# Fitting a helical minibinder to a fungal POZ domain

The starting design is a 63-residue minibinder that lays its second and third helices against a POZ domain-containing protein from Glomeromycetes. Every structure and binding outcome here comes from computational prediction, with nothing measured.

Target: MNCTLPIDFSNLLENPDDYDVKIIVGKEENIKEFKAHSLILSSRSIYFKNGLSARWARKEDGIIIFNKPNISPLVFEVIIKYIYTGLLYIKDNNEINLIDVAIAADELQLIEVFQQLEETLTGNRISL

Starting binder: NEIIRIFEPLIKKASSEQREALERLKRKYKESEKKIDDSDEESKAALVRVVLRLLFRALRKNQ

Folding the sequences together gives this model.
């Protein structure tokens, strides 16, 4: 086989080589750090697109730092997977409230996410 | 809570397809509201804005 598979954006999330952004979410004992890529974040989030282009963006050793303490790690895992895959998936198991995801999505100005939130609400989820 | 009272007449008028979505939204709203401090006006405004946006989308017919 001489055809190389395309780079999977999901792989970049799980193995974040060459990351240039850290996103710190949550509060107190429930804080988590996410390593991410500015180009991918900007592709689906107007909030990150604007914040990553700002000259006043906080940097540590060349890595841009975002703090979002009002977003829980569980909610942000859904959000960042959406940013990297374009697909929103929320298990109906009471661990994650779809409204908490919607609030975070609104704050981060995610592109086209509310259509998928509506589909999750109605049970007409777009199949992966 | 004023927004919860909007759900009751809408659920009564909803088609069977819409009713399940509205009842699920109402249930999820109650769960989220419990987490918000009564003094936190910014979080309450965000909750209301998001719930109304989802409510209007759930009331739309097939697209």
């Amino acid at each position: 086989m001489n055809c190389t598979l395309p780079i999977d954006f999901s792989n970049l999330l799980e193995n974040p080589d060459d990351y240039d952004v850290k996103i710190i979410v949550g509060k107190e004992e429930n804080i988590k750090e996410f390593k991410a890529h500015s180009l991918i974040l900007s592709s689906r989030s107007i909030y990150f697109k604007n914040g990553l282009s700002a000259r006043w963006a906080r940097k540590e050793d060349g890595i841009i730092i975002f703090n979002k303490p009002n977003i829980s790690p569980l909610v942000f895992e859904v959000i960042i997977k959406y940013i990297y895959t374009g697909l929103l998936y929320i298990k109906d198991n009471n661990e994650i409230n779809l409204i908490d995801v919607a609030i975070a999505a609104d704050e981060l100005q995610l592109i086209e996410v509310f259509q998928q939130l509506e589909e999750t609400l109605t049970g007409n989820r777009i199949s992966l | 809570n004023e927004i919860i009272r909007i759900f009751e007449p809408l659920i009564k008028k909803a088609s069977s397809e819409q009713r399940e979505a509205l009842e699920r939204l109402k249930r999820k709203y109650k769960e989220s509201e419990k987490k918000i401090d009564d003094s936190d006006e910014e979080s309450k405004a965000a909750l209301v804005r998001v719930v109304l946006r989802l409510l209007f989308r759930a009331l739309r017919k097939n697209q």

On the binder's helix 2, Ala21, Arg24 and Leu25 meet target Leu121 and Thr122, Lys28 lies against Asn97 and Ile99, and Ser32 and Lys35 engage Asp100. On helix 3, Leu47, Val50 and Leu54 cover a hydrophobic patch formed by target Ala102, Ile103, Phe114 and Leu117. Binder Arg49 and Arg53 form salt bridges to Asp106, and Arg57 to Glu118.

Each candidate is built on and compared with the incumbent, the best design so far. Substitutions are always in the binder.

## Helix 2 and the target around Asp100

From what the model says, Ala21Ser + Ser32Glu likely diminishes binding sharply. Ala21 had rested on target Thr122 and Ser32 had hydrogen-bonded to Asp100, but the candidate finds no reliable placement. A glutamate beside an aspartate could cause repulsion, though either substitution may contribute.

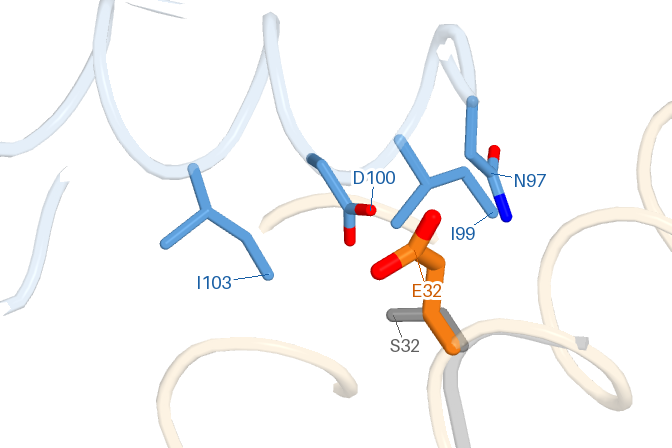
Ser32Glu, overlaid on the earlier design's pose, near target Ile99 and Asp100, with the old side chain gray, the new one orange and target residues blue. Here and below, any dashes link polar atoms that lie close in one sampled model; the description keeps to bonds found in a majority of the models.

The Ala21Ser + Ser32Glu + Lys61Arg variant is thought to leave the binder far less able to bind. Lys61, at the end of helix 3, has no consistent target contact, and arginine there does not rescue the other two substitutions: the pose is again uncertain.

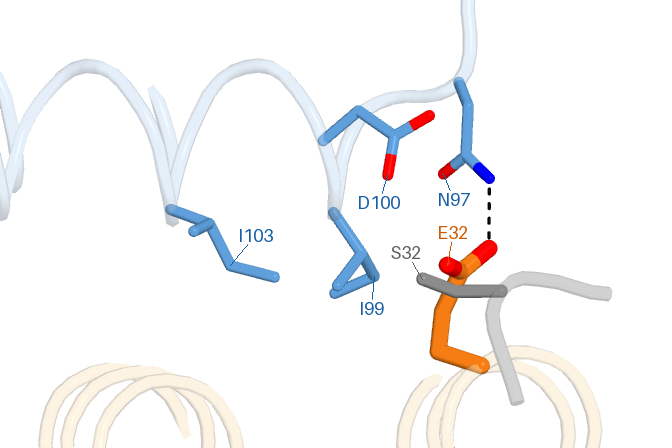
Ser32Glu beside target Asn97, Ile99, Asp100 and Ile103.

The binder is next altered by Lys28Ser + Arg53Ala, and its predicted grip loosens. Ser28 keeps the backbone hydrogen bond to target Asn97 but no longer packs against that residue. Ala53 still touches Phe114 but cannot pair with Asp106. Binder Ala21 and Arg24 also lose interactions with Thr122 and Leu121, so the cost is hard to localize.

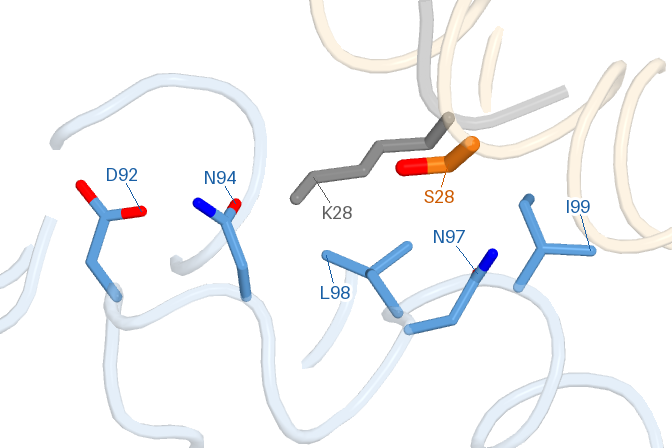
Lys28Ser near target Asn97, Leu98 and Ile99.

Introducing Ser32Glu + Leu47Ala + Lys61Arg is expected to lower binding greatly. Leu47 had covered target Ile103, but without a trustworthy pose, the new contacts cannot be read. All the unsettled candidates so far share Glu32, which makes it a suspect. The starting design remains the incumbent.

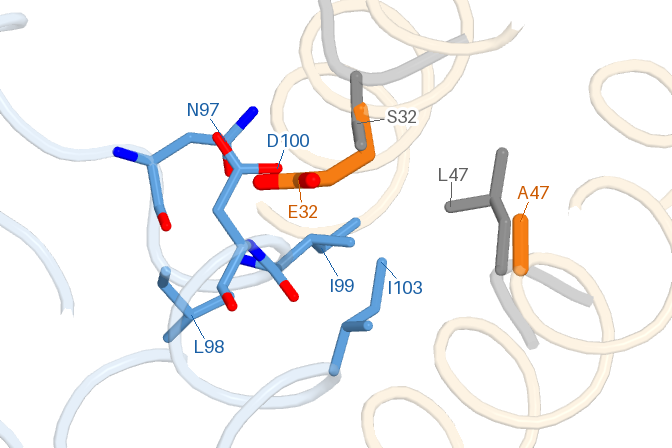
Ser32Glu + Leu47Ala, overlaid on the earlier design's pose, near target Asp100 and Ile103.

## The Asn97 loop and the surface around Glu118

From what the model says, Lys28Glu + Arg57Glu likely enhances binding greatly. Glu28 retains the lysine's contacts with target Asn97 and Ile99 and adds a hydrogen bond to the backbone of Leu98. Carboxylates suit the exposed backbone NH groups at the start of a helix, which may explain the gain. Glu57 gives up the arginine's Phe114 contacts and Glu118 salt bridge. Neither substitution is tested alone, and both enter the new incumbent.

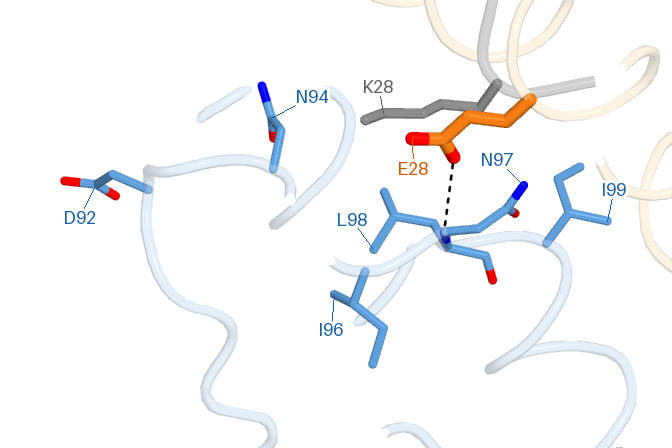
Lys28Glu beside target Asn97, Leu98 and Ile99.

The Ala21Met + Arg53Lys + Leu54Phe variant is thought to be far less able to bind. Lys53 gains a salt bridge to target Asp106, and Phe54 reaches beyond Phe114 to Ile99, Ala102, Leu117, Glu118 and Leu121. However, Met21 loses Thr122, and binder Val51 comes off Ile99. The bulkier side chains may wedge the surfaces apart, so a wider reach need not mean a better fit.

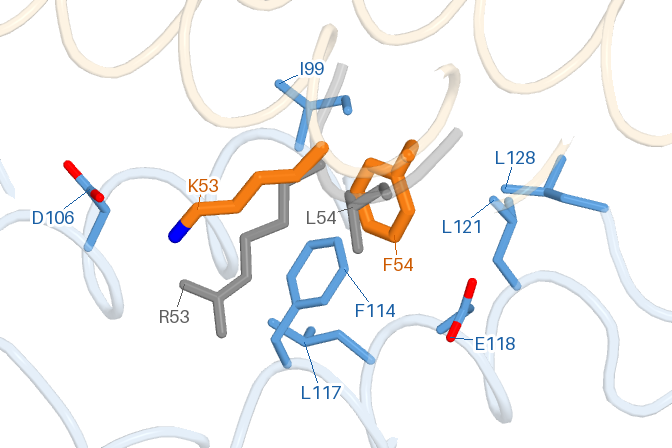
Leu54Phe + Arg53Lys among target Ile99, Asp106, Phe114 and Leu121.

Altering the binder by Glu57Arg + Ala58Leu + Lys61Arg tightens its modelled grip. The restored Arg57 lies along target Phe114 and Gln115 and pairs with Glu118, replacing a like charge with an opposite one. Leu58 packs against Leu121, which alanine only grazed, and position 61 switches its salt bridge from Glu119 to Glu118. Charge pairing and hydrophobic cover plausibly both help, and all three substitutions are carried forward.

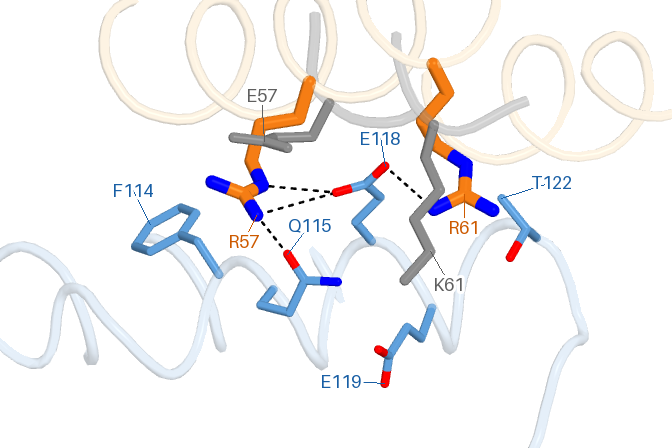
Glu57Arg + Lys61Arg near target Phe114, Glu118 and Glu119.

Introducing Ala21Gln + Tyr29Leu + Leu58His should lower binding steeply, by prediction. Gln21 touches the same target Leu121 and Thr122 as alanine, and position 29 only brushes Ile99 either way. The more polar His58 loses leucine's packing on Leu121, and binder Val51 leaves Ile99. That lost hydrophobic contact is a possible cause.

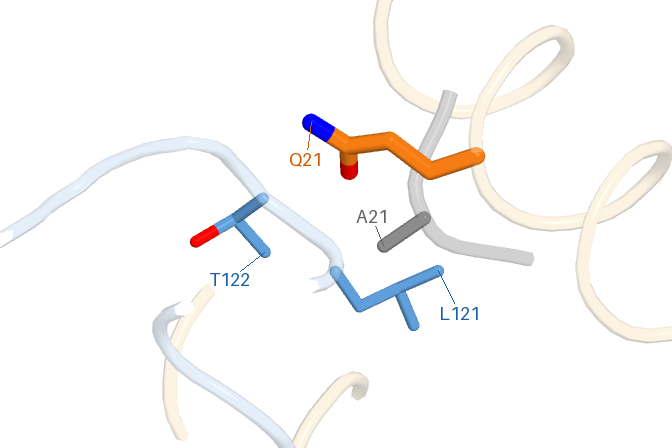
Ala21Gln beside target Leu121 and Thr122.

## Polar side chains along both helices

From what the model says, Glu31Lys + Ser32Leu + Arg57Lys likely diminishes binding severely. Position 31 stays marginal, but Leu32 cannot make serine's hydrogen bonds to target Asn97 and Asp100, and Lys57 fails to keep the Glu118 salt bridge. Binder Lys35 also releases Asp100, and Glu28 the Leu98 backbone. Polar anchoring seems to suffer on both helices.

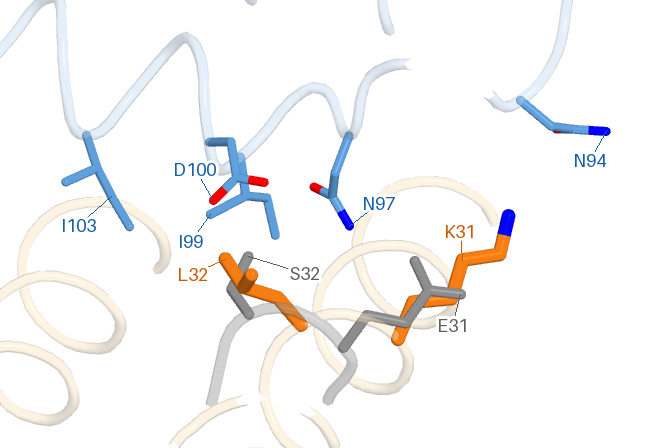
Ser32Leu + Glu31Lys near target Asn94, Asn97 and Asp100.

The Arg24Val + Arg57Phe variant is thought to be much less able to bind. The shorter Val24 keeps target Leu121 but loses Leu98. Phe57 covers Phe114, Gln115 and Glu118 as arginine did, yet offers the glutamate no countercharge. Binder Val51 again leaves Ile99, and the blame cannot be divided.

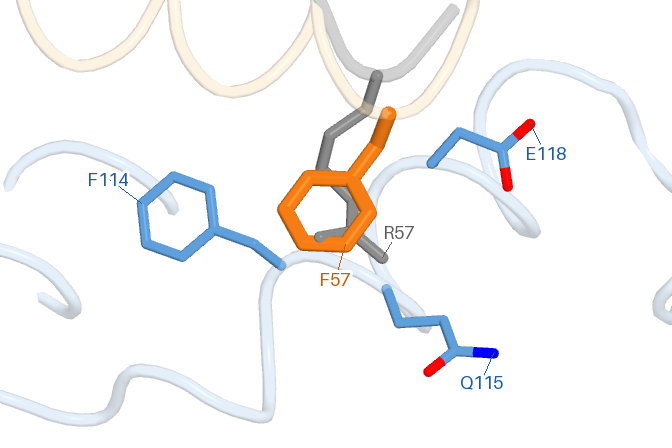
Arg57Phe against target Phe114, Gln115 and Glu118.

The binder is altered by Ser32Glu alone, and its computed grip is loosened. Serine's hydrogen bonds to target Asn97 and Asp100 disappear, and the new carboxylate sits close to the negatively charged Asp100. This isolates a cost of Glu32 and suggests the site suits a small hydrogen-bond donor.

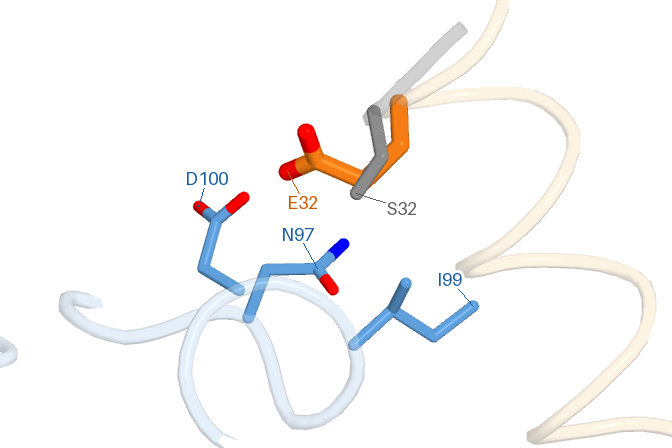
Ser32Glu beside target Asn97, Ile99 and Asp100.

Introducing Arg53Ser is predicted to leave binding essentially intact. The salt bridge to target Asp106 goes, along with most of the contact with Phe114. This pairing appears dispensable, perhaps because binder Arg49 also serves Asp106. The incumbent keeps Arg53.

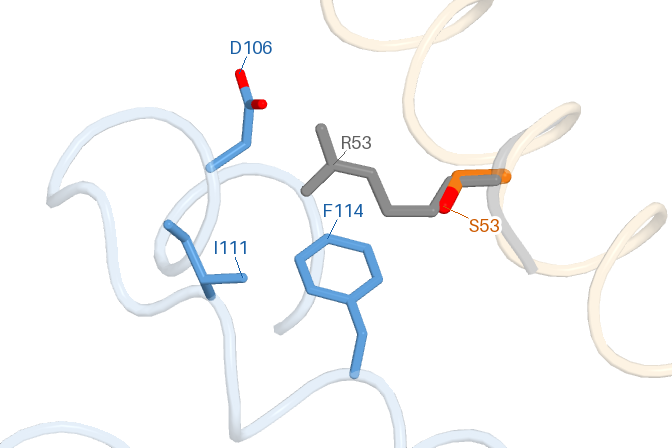
Arg53Ser near target Asp106, Ile111 and Phe114.

From what the model says, Glu28Leu likely has little effect on binding. Leucine loses the hydrogen bond to the target's Leu98 backbone but packs against Ile99, while the binder's own backbone still bonds to Asn97. Hydrophobic contact may compensate for the polar one, so a negative charge is not essential here. Glu28 stays.

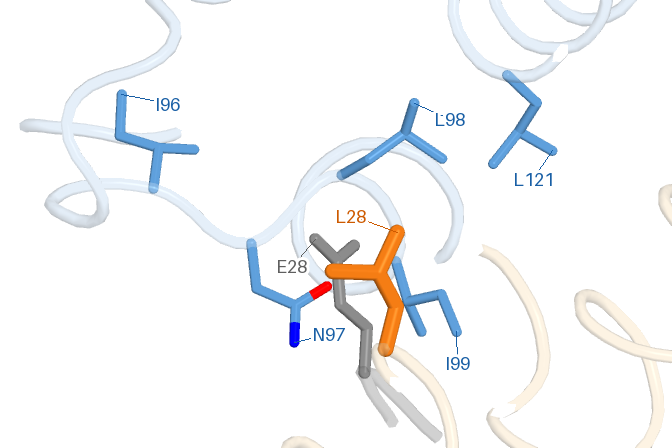
Glu28Leu among target Asn97, Leu98, Ile99 and Leu121.

The Glu28Met + Tyr29Asp + Leu58Ile variant is thought to be less able to bind. Met28 trades the hydrogen bond to target Leu98 for broad packing, Asp29 remains at the margin, and the beta-branched Ile58 hardly reaches Leu121. Binder Ser32 and Val51 both lose their packing on Ile99. Since position 28 tolerates leucine, the other substitutions look more suspect.

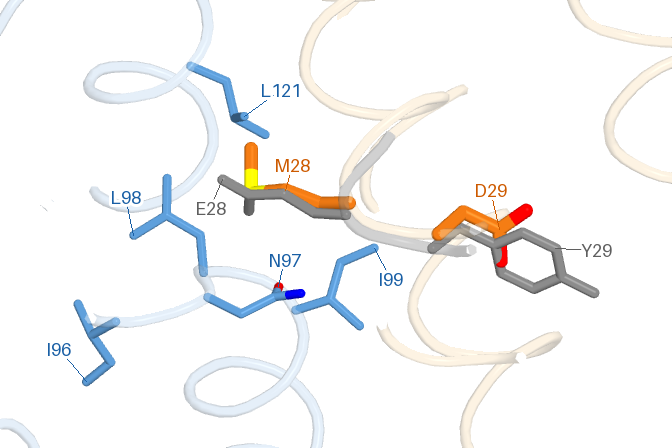
Glu28Met + Tyr29Asp near target Asn97, Ile99 and Leu121.

## The Ile103 patch and the periphery

The binder is altered by Ser32Ala + Val50Ser, and its predicted grip is greatly loosened. Ala32 has no hydroxyl to offer target Asn97 or Asp100. Ser50 hydrogen-bonds to the Ala102 backbone but loses valine's contact with Asp106 and Phe114. Removing a hydroxyl from a polar site while adding one to a hydrophobic site could hurt twice.

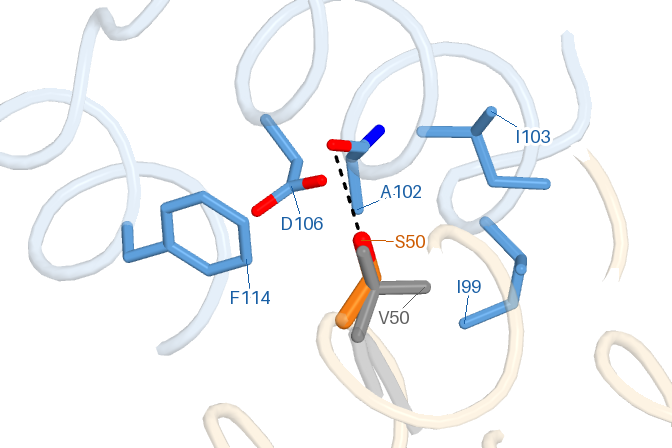
Val50Ser among target Ala102, Ile103, Asp106 and Phe114.

Introducing Leu47Ala is expected to raise binding. Alanine still touches target Ile103, and helix 2 adjusts: binder Arg24 bonds to the Thr120 backbone, Leu25 moves from Ile99 to Leu121, and a hydrogen bond to Asn97 passes from Ser32 to Glu28. The smaller side chain may let the binder seat more comfortably. This substitution, earlier part of a losing combination, joins the incumbent.

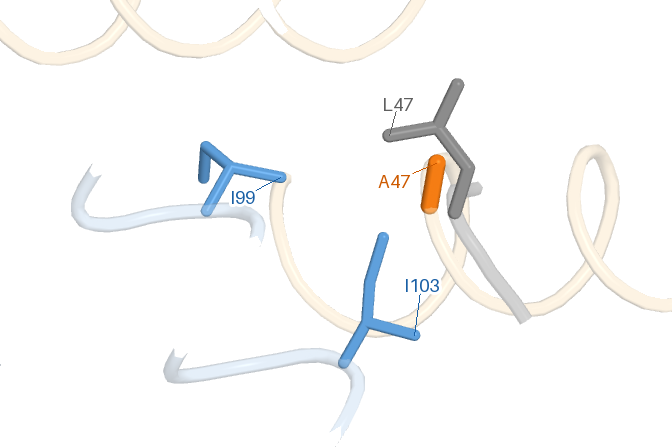
Leu47Ala beside target Ile99 and Ile103.

From what the model says, Ser16Pro likely has no appreciable effect on binding. Neither residue makes lasting contact with the target, and proline is often tolerated near the start of a helix, as here in helix 2. It is not kept.

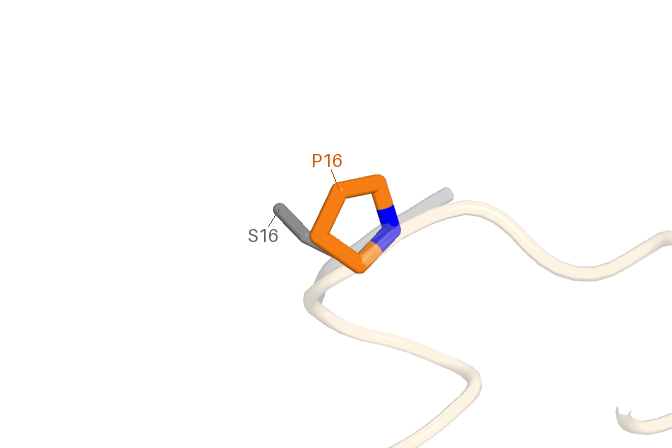
Ser16Pro, with no target residue close enough to draw.

The Glu42Gly variant is thought to leave the binder about as able to bind. This helix 3 position stays clear of the target with either residue, which probably explains the indifference. The incumbent is unchanged.

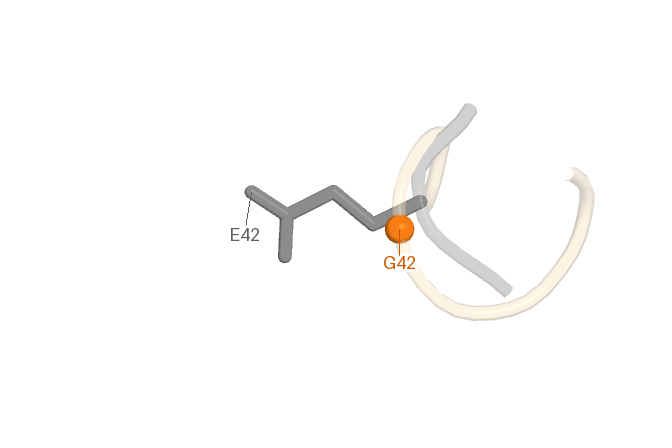
Glu42Gly, with no target residue near enough to show.

The binder is altered by Arg24Glu + Val51Ile, and its modelled grip slackens. Glu24 still touches target Leu121 but cannot donate arginine's hydrogen bond to the Thr120 backbone. Ile51, although larger than valine, only skims Ile99. Either loss could matter, and neither substitution is kept.

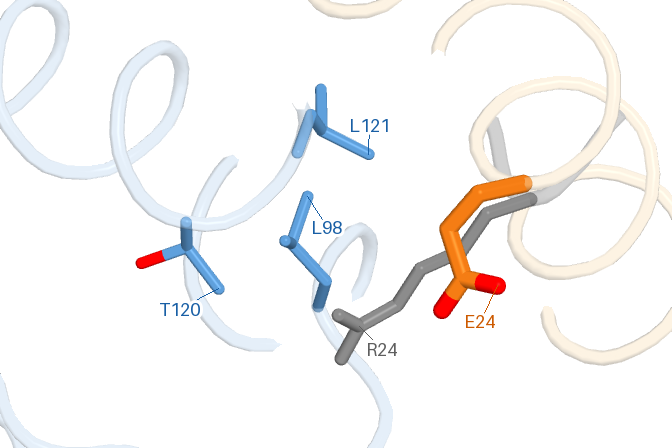
Arg24Glu near target Leu98, Thr120 and Leu121.

## What this target wants

The best design is the start plus Lys28Glu + Leu47Ala + Ala58Leu + Lys61Arg, with Arg57 restored. It has a confident pose and is predicted to bind far better than the starting design.

Final binder: NEIIRIFEPLIKKASSEQREALERLKREYKESEKKIDDSDEESKAAAVRVVLRLLFRLLRRNQ

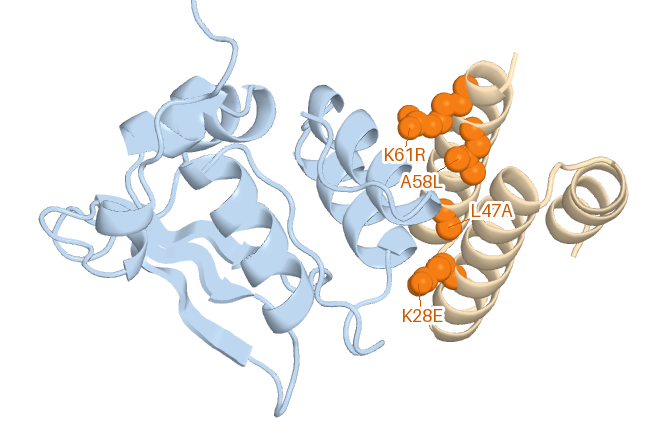
The final complex, with the target pale blue, the binder pale orange and side chains that differ from the start as orange spheres.

The predictions favor a center of modestly sized hydrophobic side chains. Binder Ala47 meets target Ile103, Val50 covers Ala102, Ile103 and Phe114, Val51 meets Ile99, and Leu54 spans Phe114, Leu117 and Leu121. Ala21, Leu25 and Leu58 complete the cover of Leu121.

Around that center, they favor polar partners matched to an acidic target: Ser32 and Lys35 for Asp100, Arg49 for Asp106, Arg57 and Arg61 for Glu118, and Arg24 for the Thr120 backbone. Binder position 28 accepts glutamate or leucine against the Asn97 loop, while positions 16, 42 and 53 tolerate the changes tried.

The clearest thing to avoid is glutamate at binder position 32, and leucine's bulk at 47 is also disfavored. On the weaker evidence of combined substitutions, the predictions discourage larger side chains at 21, 51 and 54, a polar one at 50, and giving up Arg24, the Ser32 hydroxyl or Leu58.